Scientist: A phenylalanine on a helix of our target, the Helicobacter DUF86 domain-containing protein, meets loops from both chains of an antibody Fv.

The target is: MFSQESIEKLKDVRDRIQYIFNICKEHKGISIALEDTEQAQPAIIMHFIVCKENIEKITYYGDDIFEIFSKEEIVGFRGIRNIASHDYDGLNLAIIEKTIREFLPQIKDRIDTFLEQQENVFTHKKAH

The starting Fv is: VH: QVQLVQSGAEVKKPGSSVKVSCKASGGTFDDYDYSWVRQAPGQGLEYLGWIGPEIDYTKYNEKFKGRVTITADKSTSTAYMELSSLRSEDTAVYYCAREYYFSWLYSGDMYWGQGTMVTVSS VL: DVVMTQSPLSLPVTLGQPASISCRSSQSLRFLRVFSSLYWFQQRPGQSPRRLIYKASNRDSGVPDRFSGSGSGTDFTLKISRVEAEDVGVYYCMQSLQWPFTFGQGTKLEIK

In silico complex, binder last:
Amino acid sequence: MFSQESIEKLKDVRDRIQYIFNICKEHKGISIALEDTEQAQPAIIMHFIVCKENIEKITYYGDDIFEIFSKEEIVGFRGIRNIASHDYDGLNLAIIEKTIREFLPQIKDRIDTFLEQQENVFTHKKAH
Amino acid sequence: QVQLVQSGAEVKKPGSSVKVSCKASGGTFDDYDYSWVRQAPGQGLEYLGWIGPEIDYTKYNEKFKGRVTITADKSTSTAYMELSSLRSEDTAVYYCAREYYFSWLYSGDMYWGQGTMVTVSS
Amino acid sequence: DVVMTQSPLSLPVTLGQPASISCRSSQSLRFLRVFSSLYWFQQRPGQSPRRLIYKASNRDSGVPDRFSGSGSGTDFTLKISRVEAEDVGVYYCMQSLQWPFTFGQGTKLEIK
Repeated sequence: MFSQESIEKLKDVRDRIQYIFNICKEHKGISIALEDTEQAQPAIIMHFIVCKENIEKITYYGDDIFEIFSKEEIVGFRGIRNIASHDYDGLNLAIIEKTIREFLPQIKDRIDTFLEQQENVFTHKKAH
Repeated sequence: QVQLVQSGAEVKKPGSSVKVSCKASGGTFDDYDYSWVRQAPGQGLEYLGWIGPEIDYTKYNEKFKGRVTITADKSTSTAYMELSSLRSEDTAVYYCAREYYFSWLYSGDMYWGQGTMVTVSS
Repeated sequence: DVVMTQSPLSLPVTLGQPASISCRSSQSLRFLRVFSSLYWFQQRPGQSPRRLIYKASNRDSGVPDRFSGSGSGTDFTLKISRVEAEDVGVYYCMQSLQWPFTFGQGTKLEIK
């Protein structure tokens, strides 16, 4: 059973993923949005960084992040932050595009499923 | 150059504890995750747990039922694994390893310590 | 736990000939349709393990190109195109999709 603080961080991660999708839709494509170095690209990267930070805060609240995310998912968010914070000249936009297209939708679905399960476990435990 | 140097071999009695150290050199200590893996004589590899020092989180193999404690000390660039309530079945070589990640598709190099033999006998 | 099954467990090979090692998992190792969380390690006699392949098919730095990994889902293969004397040792596959991470039994490669 995750704490309320951890649940709020997970909801923020879900919302940030949706913001990335919205930015890409407004630019009519993921690659097009990532080519916009003035607005969309920095916004997308900032949302990834905020996701990483919120995921890490769950550990500070004492909850087991690995009930939701695999090691690969956790280290993947760290990898994006490391690329973004070191040097934008080294940023590999193809990796970010593939992440948005292929990883983020399934990660969001997993967060949604987990949040539903947390409510069901809480309700079941109270009934008994 | 990256190196992981582990503490020396230990002989322990059943019921005691052992703490193995893994000193890292090269790179920034917090940029890596540290894993502990063991190998009983003539046997395969078994994962004990791992630690991410950046946010100080750990994951333990439930097989050990809370007998494993993994910690890290950034000031000395050293990871530790402590195994308590030792049994003869815990006789093994204990390895630390570290890995850098920079994307979901690609990983940096992985480095292993030299191993620490822990012998549990009465 | 995910069970990893290697075949063969013992592999005698003539120098200069190819070698092939199979690994099968009890569950799909596919991560989000992007890669398989499958890894190959080499342990030479008396040495620490060394990672050869990560995410099914990517060679680690410094691993000779005669080593290649393939497969997805539940069935994976490590190939050595021409076995050299230094390739003697035990090879392990490992999955990191589901905790605890688990290894195969090992395949002992020997020169005939």

Colleague: All structures and binding effects here are computed, not measured. Numbering runs sequentially along each chain. H: and L: mark heavy and light chain residues, and target residues have no prefix. Each candidate is compared with the parent, the best design so far.

Scientist: In CDR-L1, L:F31 rests against E72, E73 and that phenylalanine, F103, while L:S37 grazes E72. What is predicted for binding with L:F31→H/L:S37→K?

Colleague: Decline. No reliable bound structure emerges, so contacts cannot explain it, and neither mutation can be singled out.

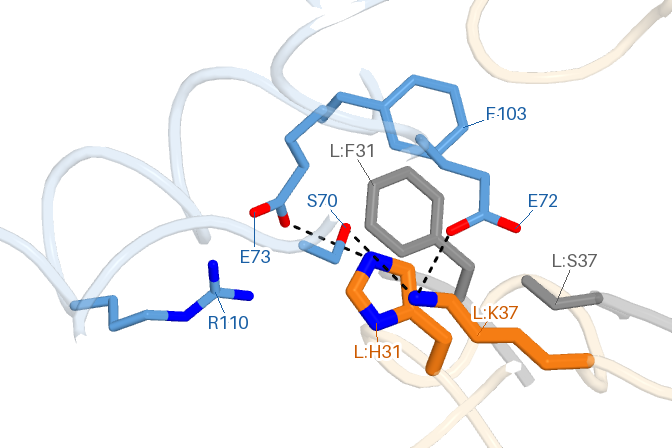
L:F31→H/L:S37→K near S70, E72, E73, F103 and R110, with old side chains gray, new ones orange and target residues blue. Dashes in these pictures mark polar contacts in a single prediction; some don't hold up in repeat predictions, and the text doesn't count them.

Scientist: H:D33 forms a salt bridge with R78, and H:Y106 touches I95. Should I expect H:D33→G/H:Y106→F to leave binding intact, or change it?

Colleague: Expect a change for the worse. Losing the salt bridge is a plausible cause, but the mutations come together and the modelled complex is uncertain.

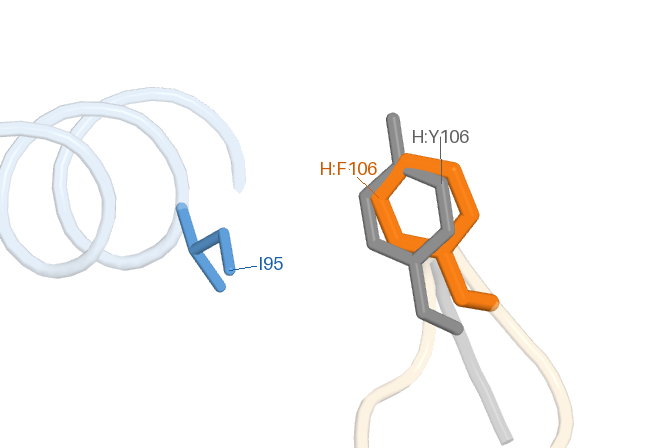
H:Y106→F beside target I95.

Scientist: In CDR-H3, H:W104 lies against E73, G76, F77, T99, F103 and I107 and hydrogen-bonds to the target backbone. L:R33 brushes Q106. Might H:W104→V/L:R33→Q bind more poorly?

Colleague: Yes, poorer binding is expected, with no trustworthy structure to inspect. Valine may be too small for that pocket, though the light chain mutation could contribute.

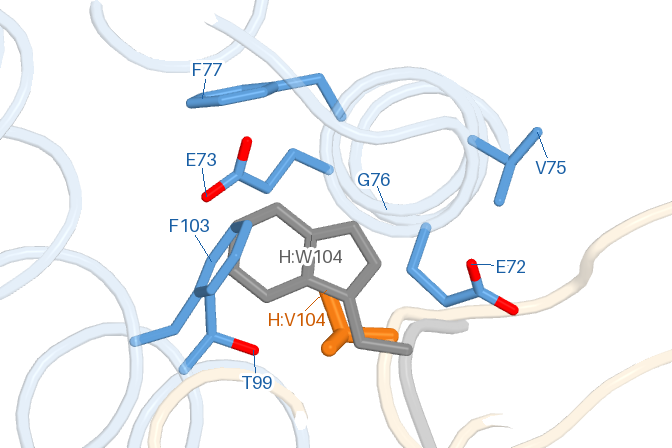
H:W104→V among target E73, G76, F77, T99 and F103.

Scientist: H:S103 makes only glancing contact with G79 and I95. Is H:S103→G tolerated without loss of affinity?

Colleague: Yes, and predicted affinity even improves, making this the parent. The glycine's backbone hydrogen-bonds to that of G79, and H:W104 now reaches I80. Removing the side chain probably lets the loop settle closer to the helix.

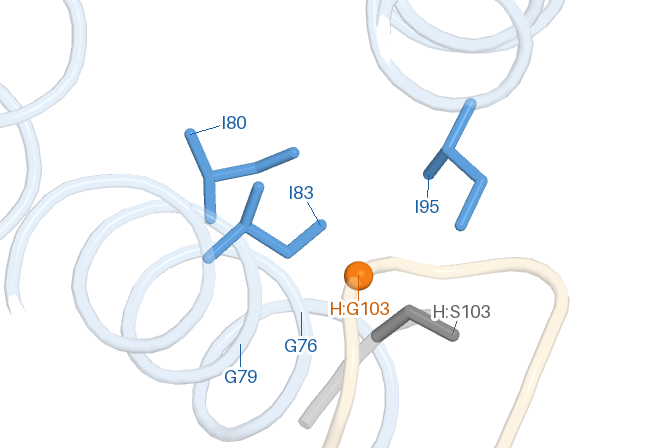
H:S103→G near target G76, G79, I80, I83 and I95.

Scientist: Next door, H:F102 leans on I83 and Y88. Does H:F102→Y improve binding?

Colleague: No, it is predicted to be roughly neutral, so the parent stays. Tyrosine keeps I83, trades Y88 for I95, and hydrogen-bonds to D87 and N92. Those bonds may only repay the cost of taking polar groups out of water.

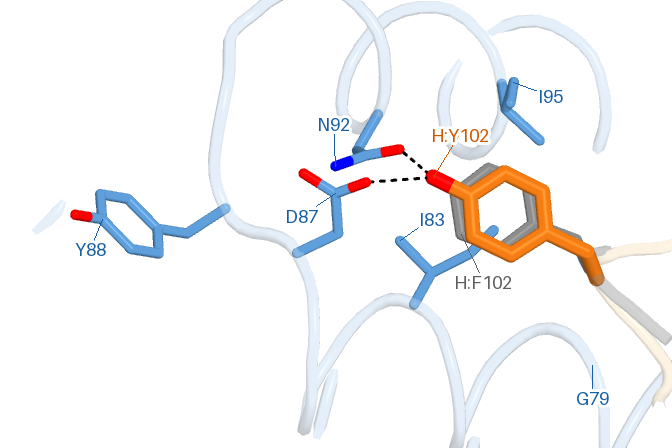
H:F102→Y among target I83, D87, Y88, N92 and I95.

Scientist: H:Y100, in the same loop, sits against N82. Describe the computed effect of H:Y100→N on binding.

Colleague: Decline. Asparagine makes no lasting contact, H:Y101 loses its backbone hydrogen bond with N82, and H:W104 loses I80. The ring seems to help position its neighbours.

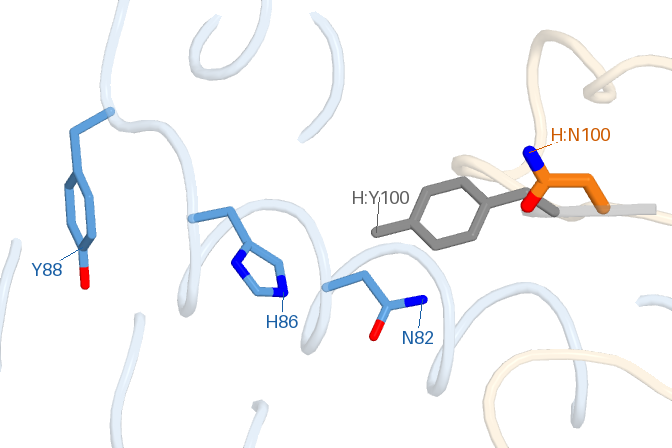
H:Y100→N near target N82, H86 and Y88.

Scientist: H:L105 touches K98 and F103. Should I expect H:L105→W to preserve binding, or change it?

Colleague: Preserve it, by prediction, and the parent keeps leucine. Tryptophan retains both contacts and adds E102, while H:W104 loses I107. The gain and loss may cancel.

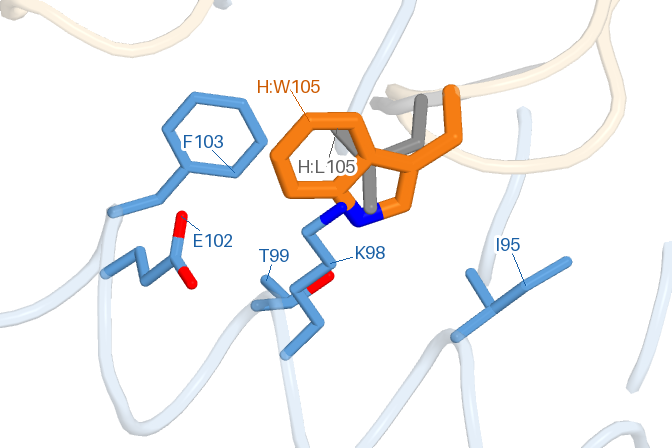
H:L105→W beside target K98, E102 and F103.

Scientist: In the parent, H:W104 contacts E73, G76, F77, I80, T99, F103 and I107, and hydrogen-bonds to the E72 backbone. Might H:W104→F bind more poorly?

Colleague: No; it is expected to bind far better, and becomes the parent. Phenylalanine keeps all that packing without the hydrogen bond, and L:W99 gains contact with F66. A smaller ring may fit this largely hydrophobic pocket more comfortably, though the contacts hardly explain so large a gain.

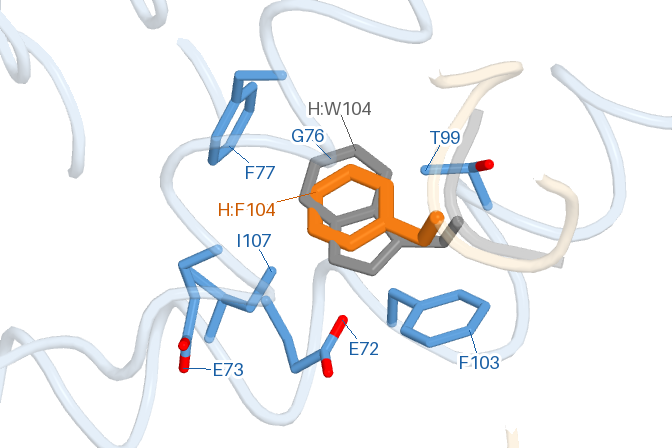
H:W104→F among target E73, G76, F77, T99, F103 and I107.

Scientist: L:L32 nestles against F103, Q106 and I107, and L:S37 now hydrogen-bonds to E72. Is L:L32→S/L:S37→L tolerated without loss of affinity?

Colleague: No, predicted affinity drops. L:S32 keeps only F103, and L:L37 touches E72 without the bond. L:R33 gains a salt bridge with E102 but loses its bond to Q106; H:Y101 loses its bond to K71, and L:F35 leaves E72. Reduced packing and a greasy group beside a charge could each be responsible.

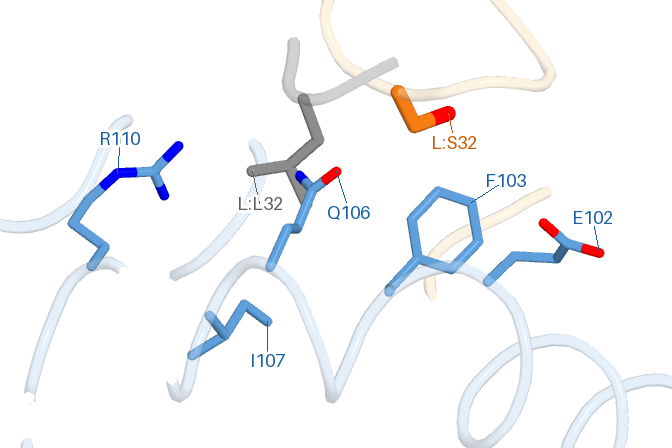
L:L32→S near target F103, Q106 and I107.

Scientist: H:Y101 hydrogen-bonds to K71, covers V75 and makes a backbone hydrogen bond with N82. Does H:Y101→R improve binding?

Colleague: No, it makes modelled binding far worse. Arginine keeps V75 and N82, adds G79 and forms a salt bridge with E72. However, the K71 bond disappears, as does the bond from L:S37 to E72. A positive charge may sit badly near K71 and compete with existing partners of E72.

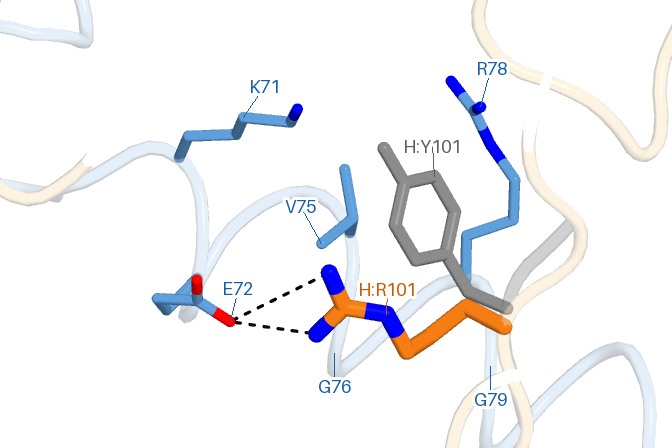
H:Y101→R near target K71, E72, V75 and G79.

Scientist: Back in CDR-L1, L:V34 contacts E102 and F103. What verdict describes the predicted effect of L:V34→G?

Colleague: Decline. Glycine holds no stable contact, L:F31 loses E73 and F103, and H:W50 loses K71. New polar contacts elsewhere, to K71, E72 and R110, apparently fail to compensate. Valine probably braces the loop around F103.

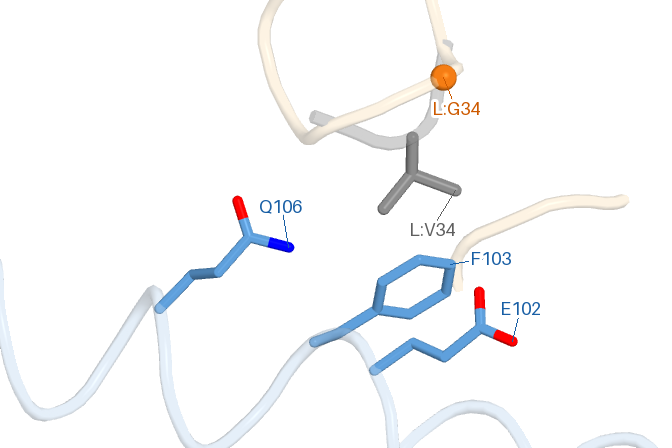
L:V34→G beside target E102, F103 and Q106.

Scientist: H:L105 still touches K98 and F103. Should I expect H:L105→V to leave binding intact, or change it?

Colleague: Expect it to stay intact, with no change of parent. Valine reaches both residues, suggesting that size matters little here.

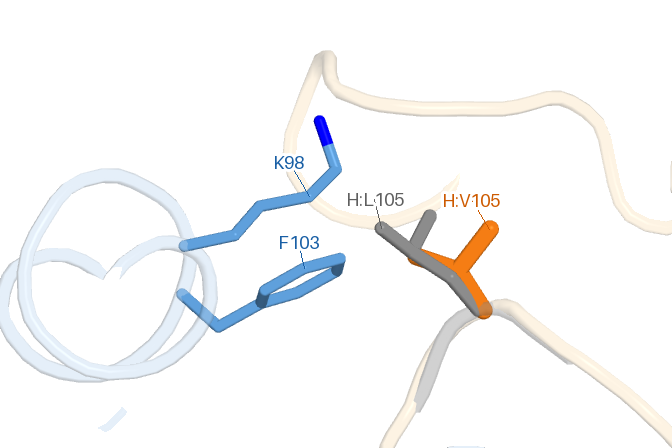
H:L105→V beside target K98 and F103.

Scientist: In CDR-H1, H:D31 only skims R78, R81 and N82. Might H:D31→E bind more poorly?

Colleague: No; predicted binding is similar, and the parent stands. The longer side chain touches and hydrogen-bonds to H86, a contact perhaps too exposed to add much.

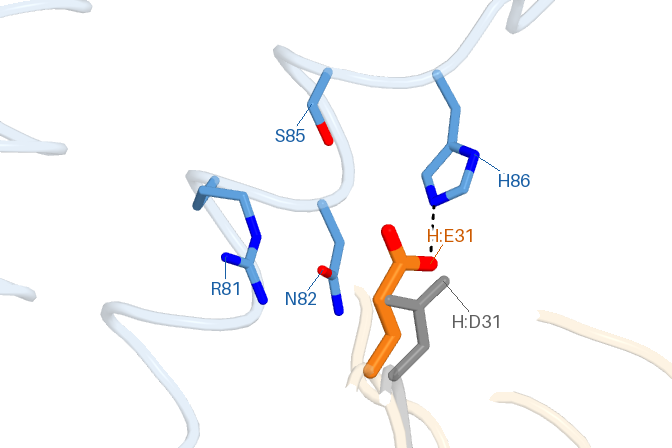
H:D31→E near target R81, N82, S85 and H86.

Scientist: In CDR-L3, L:L97 scarcely reaches S70. Is L:L97→F tolerated without loss of affinity?

Colleague: No, computed affinity falls. Phenylalanine still only grazes S70. Other light chain residues gain contacts with F66, S70 and E72, but L:L32 loses F103 and L:R33 loses its bond to Q106. The added bulk may displace CDR-L1.

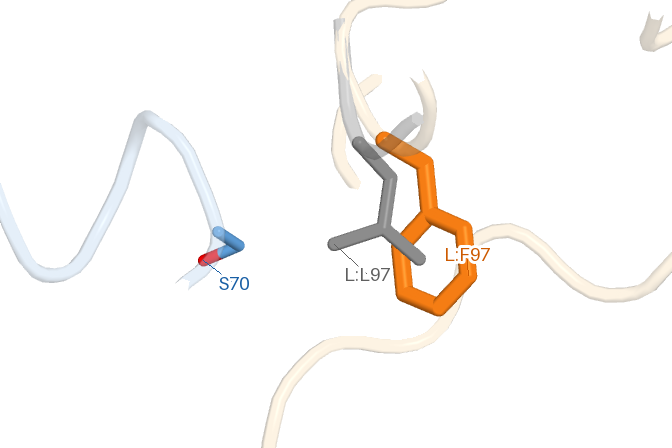
L:L97→F beside target S70.

Scientist: H:L105 lies against K98 and F103, and L:Y39 hydrogen-bonds to E72. Does H:L105→E/L:Y39→L improve binding?

Colleague: Yes, by prediction, and both mutations enter the parent. Glutamate keeps both contacts and adds a salt bridge with K98. L:L39 has no persistent target contact, and H:F104 loses E73. Charge pairing would fit the neutral results for tryptophan and valine at H:105, but no candidate separates these two mutations.

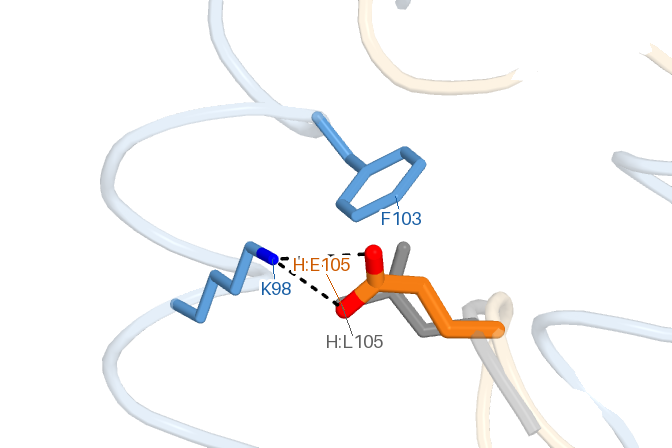
H:L105→E beside target K98 and F103.

Scientist: Which design ranks highest overall?

Colleague: The one carrying H:S103→G/H:W104→F/H:L105→E/L:Y39→L. It is predicted to bind far better than the start, with a confidently modelled interface.

Its sequence is: VH: QVQLVQSGAEVKKPGSSVKVSCKASGGTFDDYDYSWVRQAPGQGLEYLGWIGPEIDYTKYNEKFKGRVTITADKSTSTAYMELSSLRSEDTAVYYCAREYYFGFEYSGDMYWGQGTMVTVSS VL: DVVMTQSPLSLPVTLGQPASISCRSSQSLRFLRVFSSLLWFQQRPGQSPRRLIYKASNRDSGVPDRFSGSGSGTDFTLKISRVEAEDVGVYYCMQSLQWPFTFGQGTKLEIK

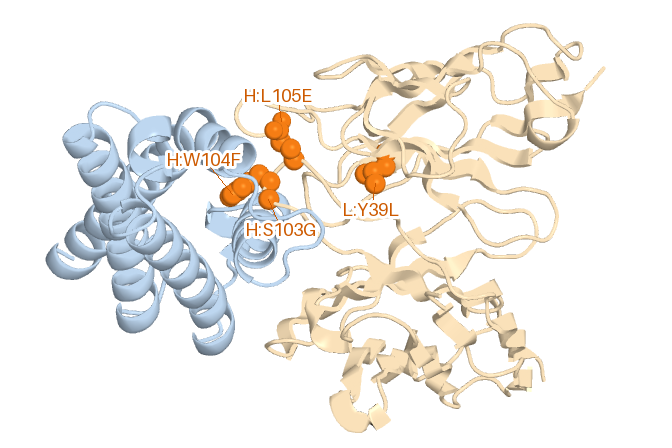
The final complex, with the target pale blue, the binder pale orange and side chains that differ from the start as orange spheres.

Scientist: What does this target want from a binder?

Colleague: The predictions favor a closely fitting CDR-H3, with tyrosines at H:100 and H:101, glycine at H:103 against G79, and phenylalanine at H:104 in the hydrophobic pocket. H:105 accepts varied sizes, and glutamate facing K98 is favored together with L:Y39→L.

They also favor hydrophobic side chains around F103, supplied by L:F31, L:L32, L:V34 and L:F35, though only the valine is tested alone. The best design pairs H:D33 with R78, H:E54 with K52 and R81, H:K59 with D64, and L:S37 and L:K55 with E72, while H:W50 and L:W99 cover F66.

They argue against arginine at H:101, a ring at L:97, and trimming H:Y100 or L:V34. An added hydrogen bond or salt bridge need not improve predicted binding, especially when it disturbs contacts already in place.